The starting design is a 125-residue nanobody that sits against an acetyltransferase from Bacillales, using CDR2, CDR3 and part of its framework.

Target sequence: GLPLVRFEVVIHPSAVISGSARIQNGTVVMASSVIQADADVGIHTIVNTGAIVEHDNRIGNYVHLSPGTVLTGGVTVMEGAHLGAGTAVIPGKTIGRWSVTGAGSAVIHDIPDDCTAVGVPARKIK

Starting nanobody: EVQLVESGGGLVEAGGSLRLSCVASGLTGPILSEAWFRQVPGQEREFVSHINLEFGLIYYADSVKGRFTISRDNAKNAMYLQMNELKPDDTAVYYCAALADLVRPDGGPEPERFWGQGTQVTVSS

The predicted pose of the binder on its target:
């Protein structure tokens, strides 16, 4: 286990979590969110209201999935990334470390580390 | 223009303490989260500590737990990193980062992450 973390996993009763999903300590899973089969969620991550983490997603540490974010199958969200409310990510894409997506973004290409991407389709602006 | 300025770095003997500061200016919206990172030349930037202001959550990299404490002065819009029991392995350039909402012309907030230019910490053995 991870006996040195300050927080346990906090899961709202209305969240739907597959039995094969793994969620590390310090992570918060809010109301109406879904975490599907074989998803891995790192430490100190926020799966905010209504966020959907589909099968085989790899979610890093210190990630914030804002309300209504939809990650489809096989998506990777690297350490520290912040996905703005309502972001949708098509299958297999990677959101880079400490990157930010704007609210309502549609991610159809990998997002590099340390950048901000916005829009439909999401485009790097910084 | 948004600027983050780190200060408080310097040379200290092993076992000593330093307090780093990060002051943000030019913001047009609230800070959502703040973090400290460090980087040794030729190596990737390493996460040190994070504070999520929405949920009041604070976390640390395993290498610094129990020795480093992050805190904030909201009135000064300043973040601090108290570093105790410093080790030579803590030698690095320390960077602060902040995620803040920006006001867009269309009226919607859009978060963006800003980075400081760094302050050197050197711990002698």
């Amino acid at each position: 286990g991870l006996p040195l973390v300050r927080f346990e996993v906090v899961i709202h009763p209305s969240a739907v979590i597959s039995g094969s999903a793994r969620i590390q300590n310090g992570t918060v899973v809010m109301a109406s969110s879904v975490i599907q089969a074989d998803a891995d969620v790192g430490i100190h991550t926020i799966v905010n209201t209504g966020a959907i983490v589909e099968h085989d997603n790899r979610i890093g540490n210190y990630v914030h999935l804002s309300p209504g974010t939809v990650l489809t199958g096989g998506v990777t969200v690297m350490e520290g990334a912040h996905l703005g409310a309502g972001t949708a990510v098509i299958p297999g894409k990677t959101i880079g470390r400490w990157s930010v997506t704007g609210a309502g973004s549609a991610v159809i290409h990998d997002i590099p580390d340390d950048c901000t991407a916005v829009g439909v389709p999401a485009r790097k602006i910084k | 223009e948004v600027q983050l300025v780190e200060s408080g770095g310097g040379l200290v003997e092993a076992g000593g303490s330093l307090r780093l500061s990060c002051v943000a200016s030019g913001l047009t919206g609230p800070i959502l989260s703040e973090a400290w990172f460090r980087q040794v030349p030729g190596q990737e930037r390493e996460f040190v500590s994070h504070i999520n202001l929405e949920f009041g959550l604070i976390y640390y990299a395993d290498s610094v737990k129990g020795r480093f404490t992050i805190s904030r002065d909201n009135a000064k819009n300043a973040m601090y990193l108290q570093m105790n029991e410093l080790k030579p392995d803590d030698t690095a350039v320390y960077y602060c980062a902040a995620l803040a909402d920006l006001v867009r012309p269309d009226g919607g907030p859009e978060p963006e992450r800003f980075w400081g230019q760094g302050t050197q910490v050197t711990v002698s053995s």

Numbering is sequential along each chain, and residues are the nanobody's unless marked as the target's. F37, F47 and H50 gather around target W98, with F47 also meeting target Y62. In CDR2, F55 covers target M30 and I46, L57 meets target I46, and Y59 lies against target H44 and Y62. In CDR3, L99 and P111 rest on target H82 and V100, while R113 hydrogen-bonds to the backbone of target G80 and W98 and leans on target W98 and V100. Salt bridges join E44 to target R97 and E112 to target K126.

All structures and binding changes here are computed, not measured in the lab. Each mutant is built on the running best, initially the starting design, and compared with it.

The I58->Y mutant is predicted to bind the target about as well. Both side chains only graze target F7, so the ring adds little, and H50 loses its packing on target W98. I58 stays.

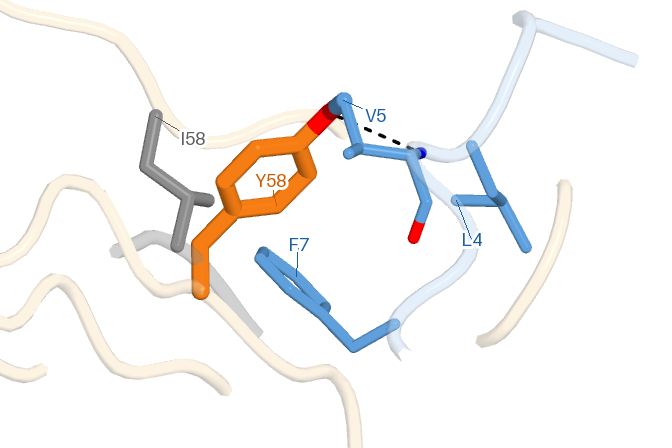
I58->Y near target L4, V5 and F7, with the old side chain gray, the new one orange and target residues blue. Only one of the repeated predictions is pictured each time, with dashes for its possible hydrogen bonds; the text follows the consensus of the predictions, so the two can differ.

For F55->L, the computed binding verdict is neutral. Leucine covers target M30 and I46 as phenylalanine does, suggesting that this greasy patch does not require a ring. F55 stays.

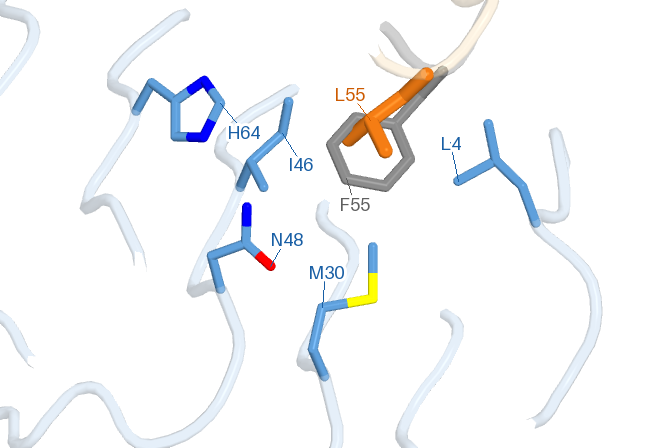
F55->L beside target M30, I46, N48 and H64.

Set against the running best, the mutant with H50->R, F55->L and F114->I has inferior predicted binding. No reliable placement emerges. F55->L is tolerated alone, so suspicion falls on replacing H50 beside target W98 with a long cation, or on changing F114, which only brushes target K126. None is kept.

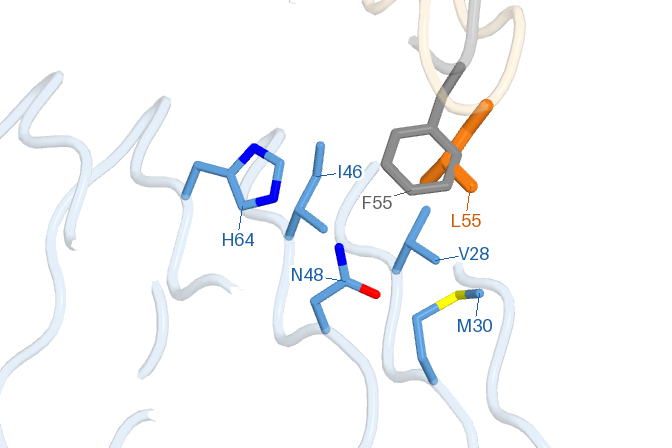
F55->L with target V28, M30, I46, N48 and H64.

R113->K is predicted to be strongly affinity-reducing. The complex no longer has a dependable pose, although the positive charge is preserved. Lysine probably cannot reproduce the way arginine's flat guanidinium group both bonds to the backbone of target G80 and W98 and lies against the target tryptophan. R113 stays.

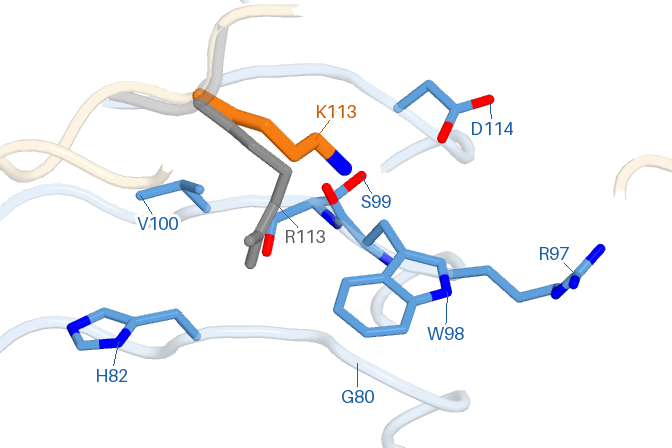
R113->K laid onto the earlier design's pose, with target G80, H82, W98 and V100.

The mutant with F55->L, E112->D and R113->K is expected to bind far worse. Its placement is uncertain and it is dropped. A shorter acid might strain the salt bridge to target K126, but R113->K is enough by itself to explain the loss.

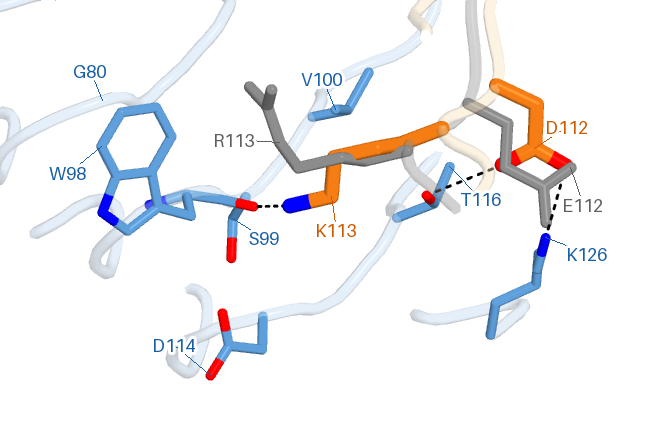
R113->K and E112->D with target G80, W98, V100 and K126.

Looking at F55->Y, P111->A and R113->N together, the predicted verdict is very unfavorable. The mutant finds no settled position and is discarded. Asparagine is probably too short to reach the target backbone as R113 does, though the added hydroxyl near target M30 or the lost proline against target H82 could contribute.

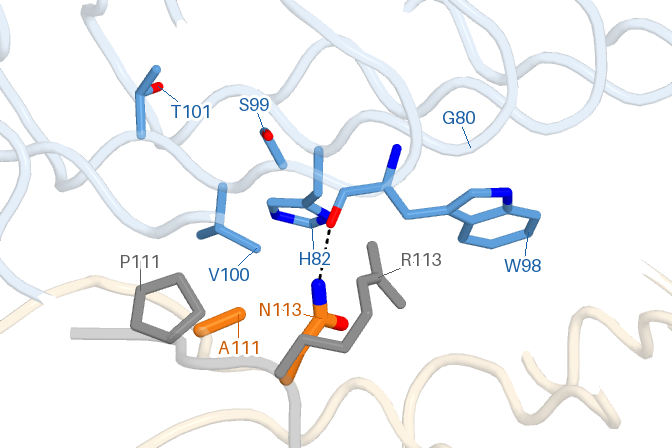
R113->N and P111->A with target G80, H82, W98 and V100.

Compared with the running best, the mutant with N52->D, Y59->R and P111->Q shows superior modelled binding. D52 packs against target I46, which N52 only skims, and R59 retains the tyrosine's contacts with target H44 and Y62. Q111 trades proline's packing on target H82 and V100 for a hydrogen bond to that histidine. The bond is a plausible benefit, but no substitution is isolated. All three enter the running best.

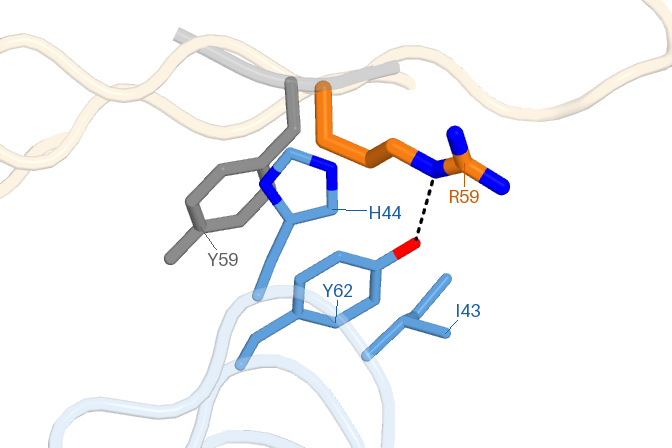
Y59->R beside target I43, H44 and Y62.

The combination of F55->E, R59->Q and R113->L is predicted to be sharply affinity-reducing. It yields no trustworthy pose and is not kept. Leucine cannot make the side-chain hydrogen bonds of R113, and glutamate brings charge to nonpolar target M30 and I46. Either could be responsible, leaving the effect of Q59 unknown.

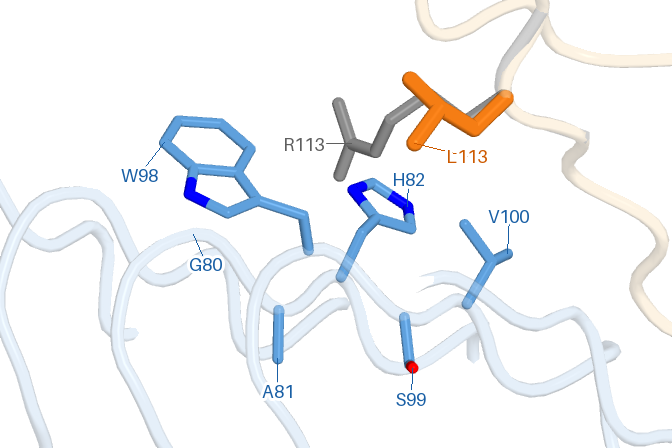
R113->L laid onto the earlier design's pose, with target G80, H82, W98 and V100.

The mutant with L32->N, L57->F and L99->R is predicted to bind much worse. Its docking is unresolved and it is dropped. L32 only grazes target H82, so likelier causes are a bulky ring crowding target I46, or a charge replacing leucine against target H82 and V100.

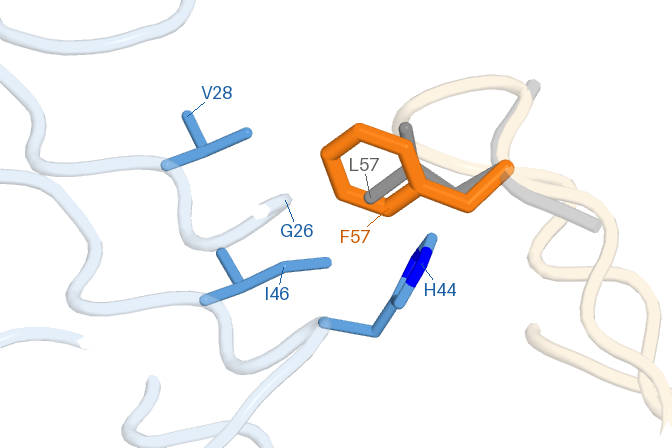
L57->F laid onto the earlier design's pose, with target G26, V28, H44 and I46.

For F55->Y, L57->P and R59->Q, the computed verdict is heavily unfavorable. No convincing arrangement is found, and none is retained. Proline removes the leucine that meets target I46 and may distort CDR2, although the other two substitutions are never tested alone and cannot be cleared.

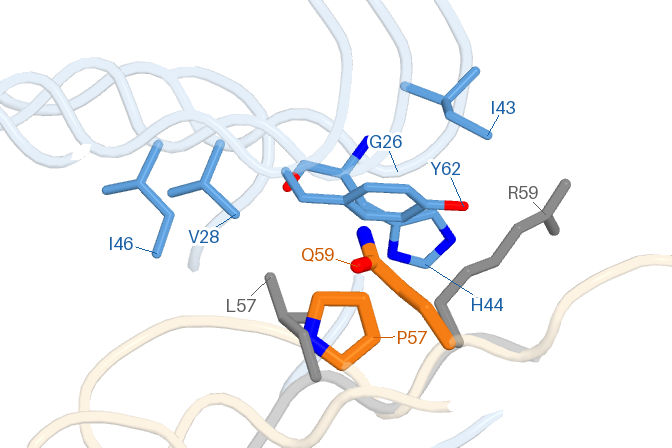
R59->Q and L57->P laid onto the earlier design's pose, with target V28, H44, I46 and Y62.

Measured only by prediction against the running best, the A35->V mutant binds better. Alanine in this CDR1 position makes no lasting contact, whereas valine reaches target W98. Its extra methyl groups probably fill a gap beside the indole ring. V35 joins the running best.

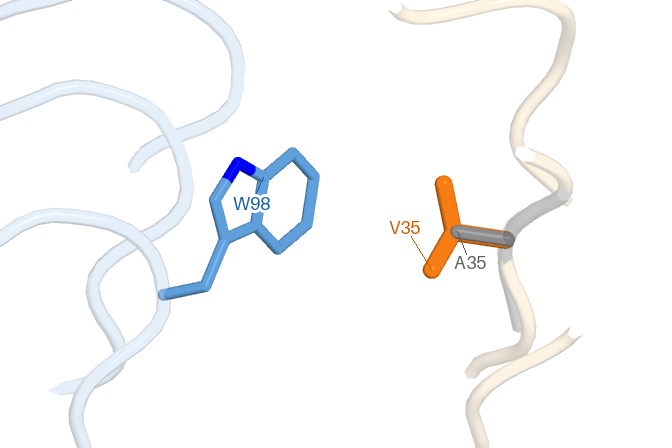
A35->V beside target W98.

G56->Y is predicted to be affinity-neutral. Neither residue holds a contact with the target, so the ring seems to have nothing to grip. D52, whose contact with target I46 has become faint in the running best, packs there again without evident gain. G56 stays.

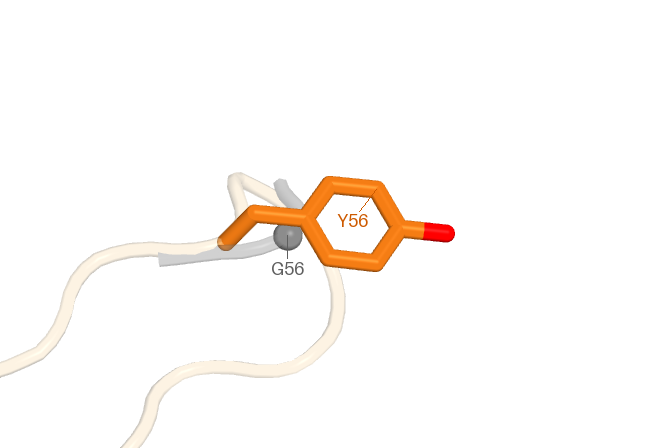
G56->Y, with no target residue close enough to be drawn.

The L99->D mutant is expected to bind far worse. It has no well-defined pose. Leucine gives target H82 and V100 a nonpolar partner, and aspartate probably both loses that packing and resists burial. This also fits the earlier mutant carrying R99. L99 stays.

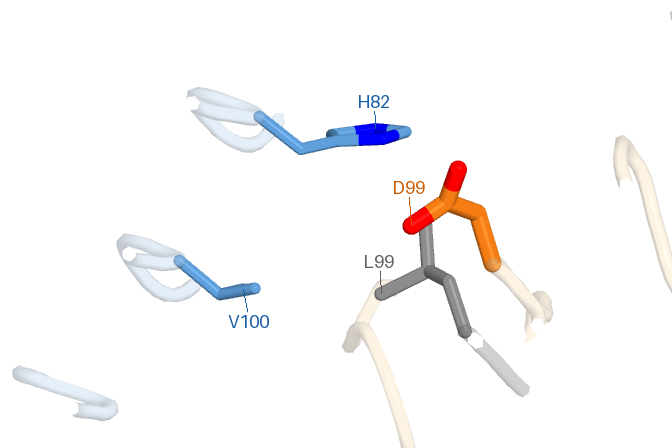
L99->D beside target H82 and V100.

Looking at Q111->I, E112->Q and R113->M, the modelled verdict is strongly unfavorable. The mutant cannot be placed reliably and is discarded. These side chains cannot sustain the hydrogen bond to target H82, the salt bridge to target K126 or the bonds to the backbone of target G80 and W98, so the cause cannot be narrowed to one.

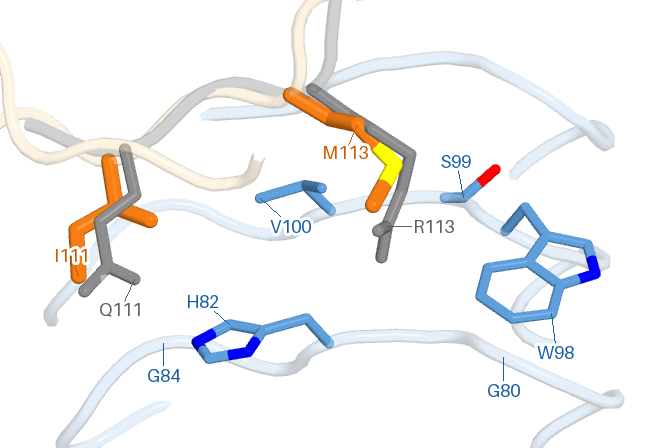
R113->M and Q111->I with target G80, H82, W98 and V100.

Set against the running best, the D52->G mutant has inferior predicted binding. Aspartate only lightly touches target I46 and H64, and glycine loses even that. Such faint contacts hardly explain the drop, and glycine may also loosen CDR2. D52 stays.

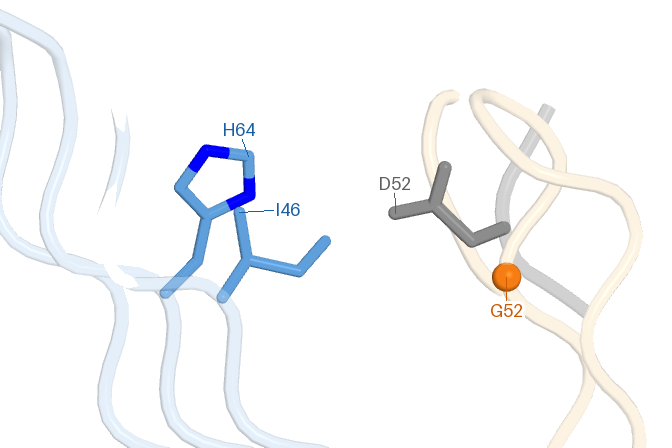
D52->G near target I46 and H64.

Together, R59->A, Q111->E and F114->W are predicted to be affinity-enhancing. A59 still meets target H44 and Y62, so a long side chain appears unnecessary there. E111 keeps the hydrogen bond to target H82 and adds packing, and a carboxylate plausibly suits that histidine. W114, like F114, only brushes target K126, while L57 gains contact with target V28. The credit cannot be divided, and all three enter the running best.

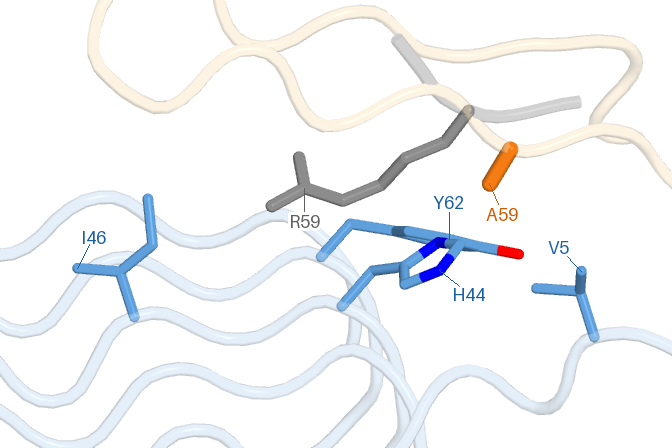
R59->A with target V5, H44, I46 and Y62.

The E110->R mutant is predicted to bind far worse. No firm pose remains, yet E110 has no stable target contact, so the contacts do not explain the result. Reversing the charge may disturb the shape of CDR3. E110 stays.

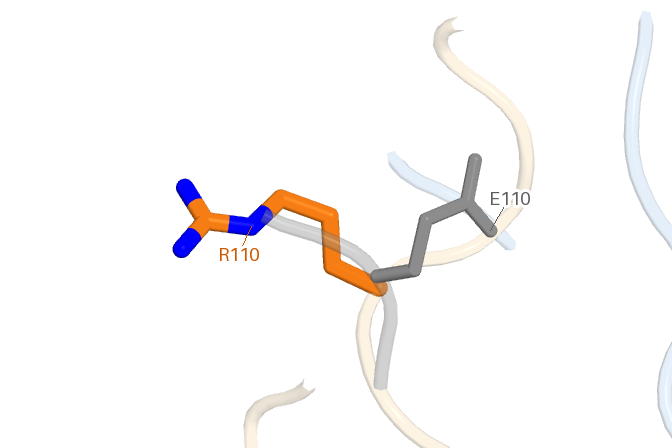
E110->R laid onto the earlier design's pose, with no target residue close enough to be drawn.

The overall best carries A35->V, N52->D, Y59->A, P111->E and F114->W relative to the start. Its modelled interface is confident, and it is predicted to bind far better than the starting design.

Final nanobody: EVQLVESGGGLVEAGGSLRLSCVASGLTGPILSEVWFRQVPGQEREFVSHIDLEFGLIAYADSVKGRFTISRDNAKNAMYLQMNELKPDDTAVYYCAALADLVRPDGGPEEERWWGQGTQVTVSS

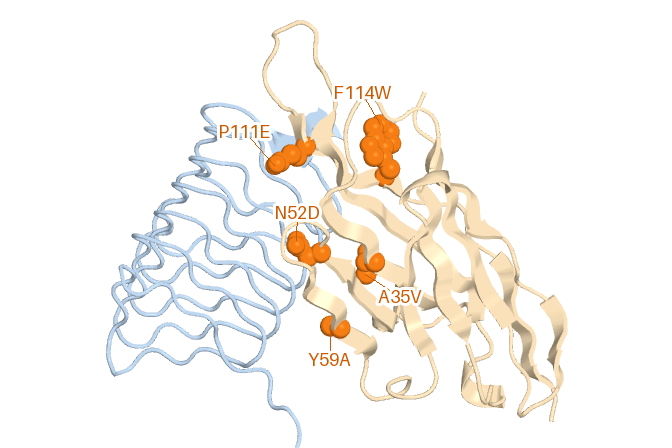
The final complex, with the target pale blue, the nanobody pale orange and side chains that differ from the start as orange spheres.

The predictions favor a binder that encloses target W98, here with V35, F37, F47, H50 and R113. Position 113 appears to need arginine, which bonds to the backbone of target G80 and W98: even lysine fares badly. Target H82 and V100 favor a nonpolar side chain at 99, and the improved designs offer target H82 a hydrogen-bonding glutamine or glutamate at 111. Target V28, M30 and I46 suit hydrophobic residues, with phenylalanine or leucine at 55 and leucine at 57, while alanine suffices at 59 against target H44 and Y62. In the final model, salt bridges from E112 to target K126 and R45 to target D114 complete the interface, though neither is tested alone.

The predictions argue against replacing R113, or placing aspartate at 99, glycine at 52 or arginine at 110. Adding a ring at 56 or 58, where there is little target to meet, brings no predicted gain.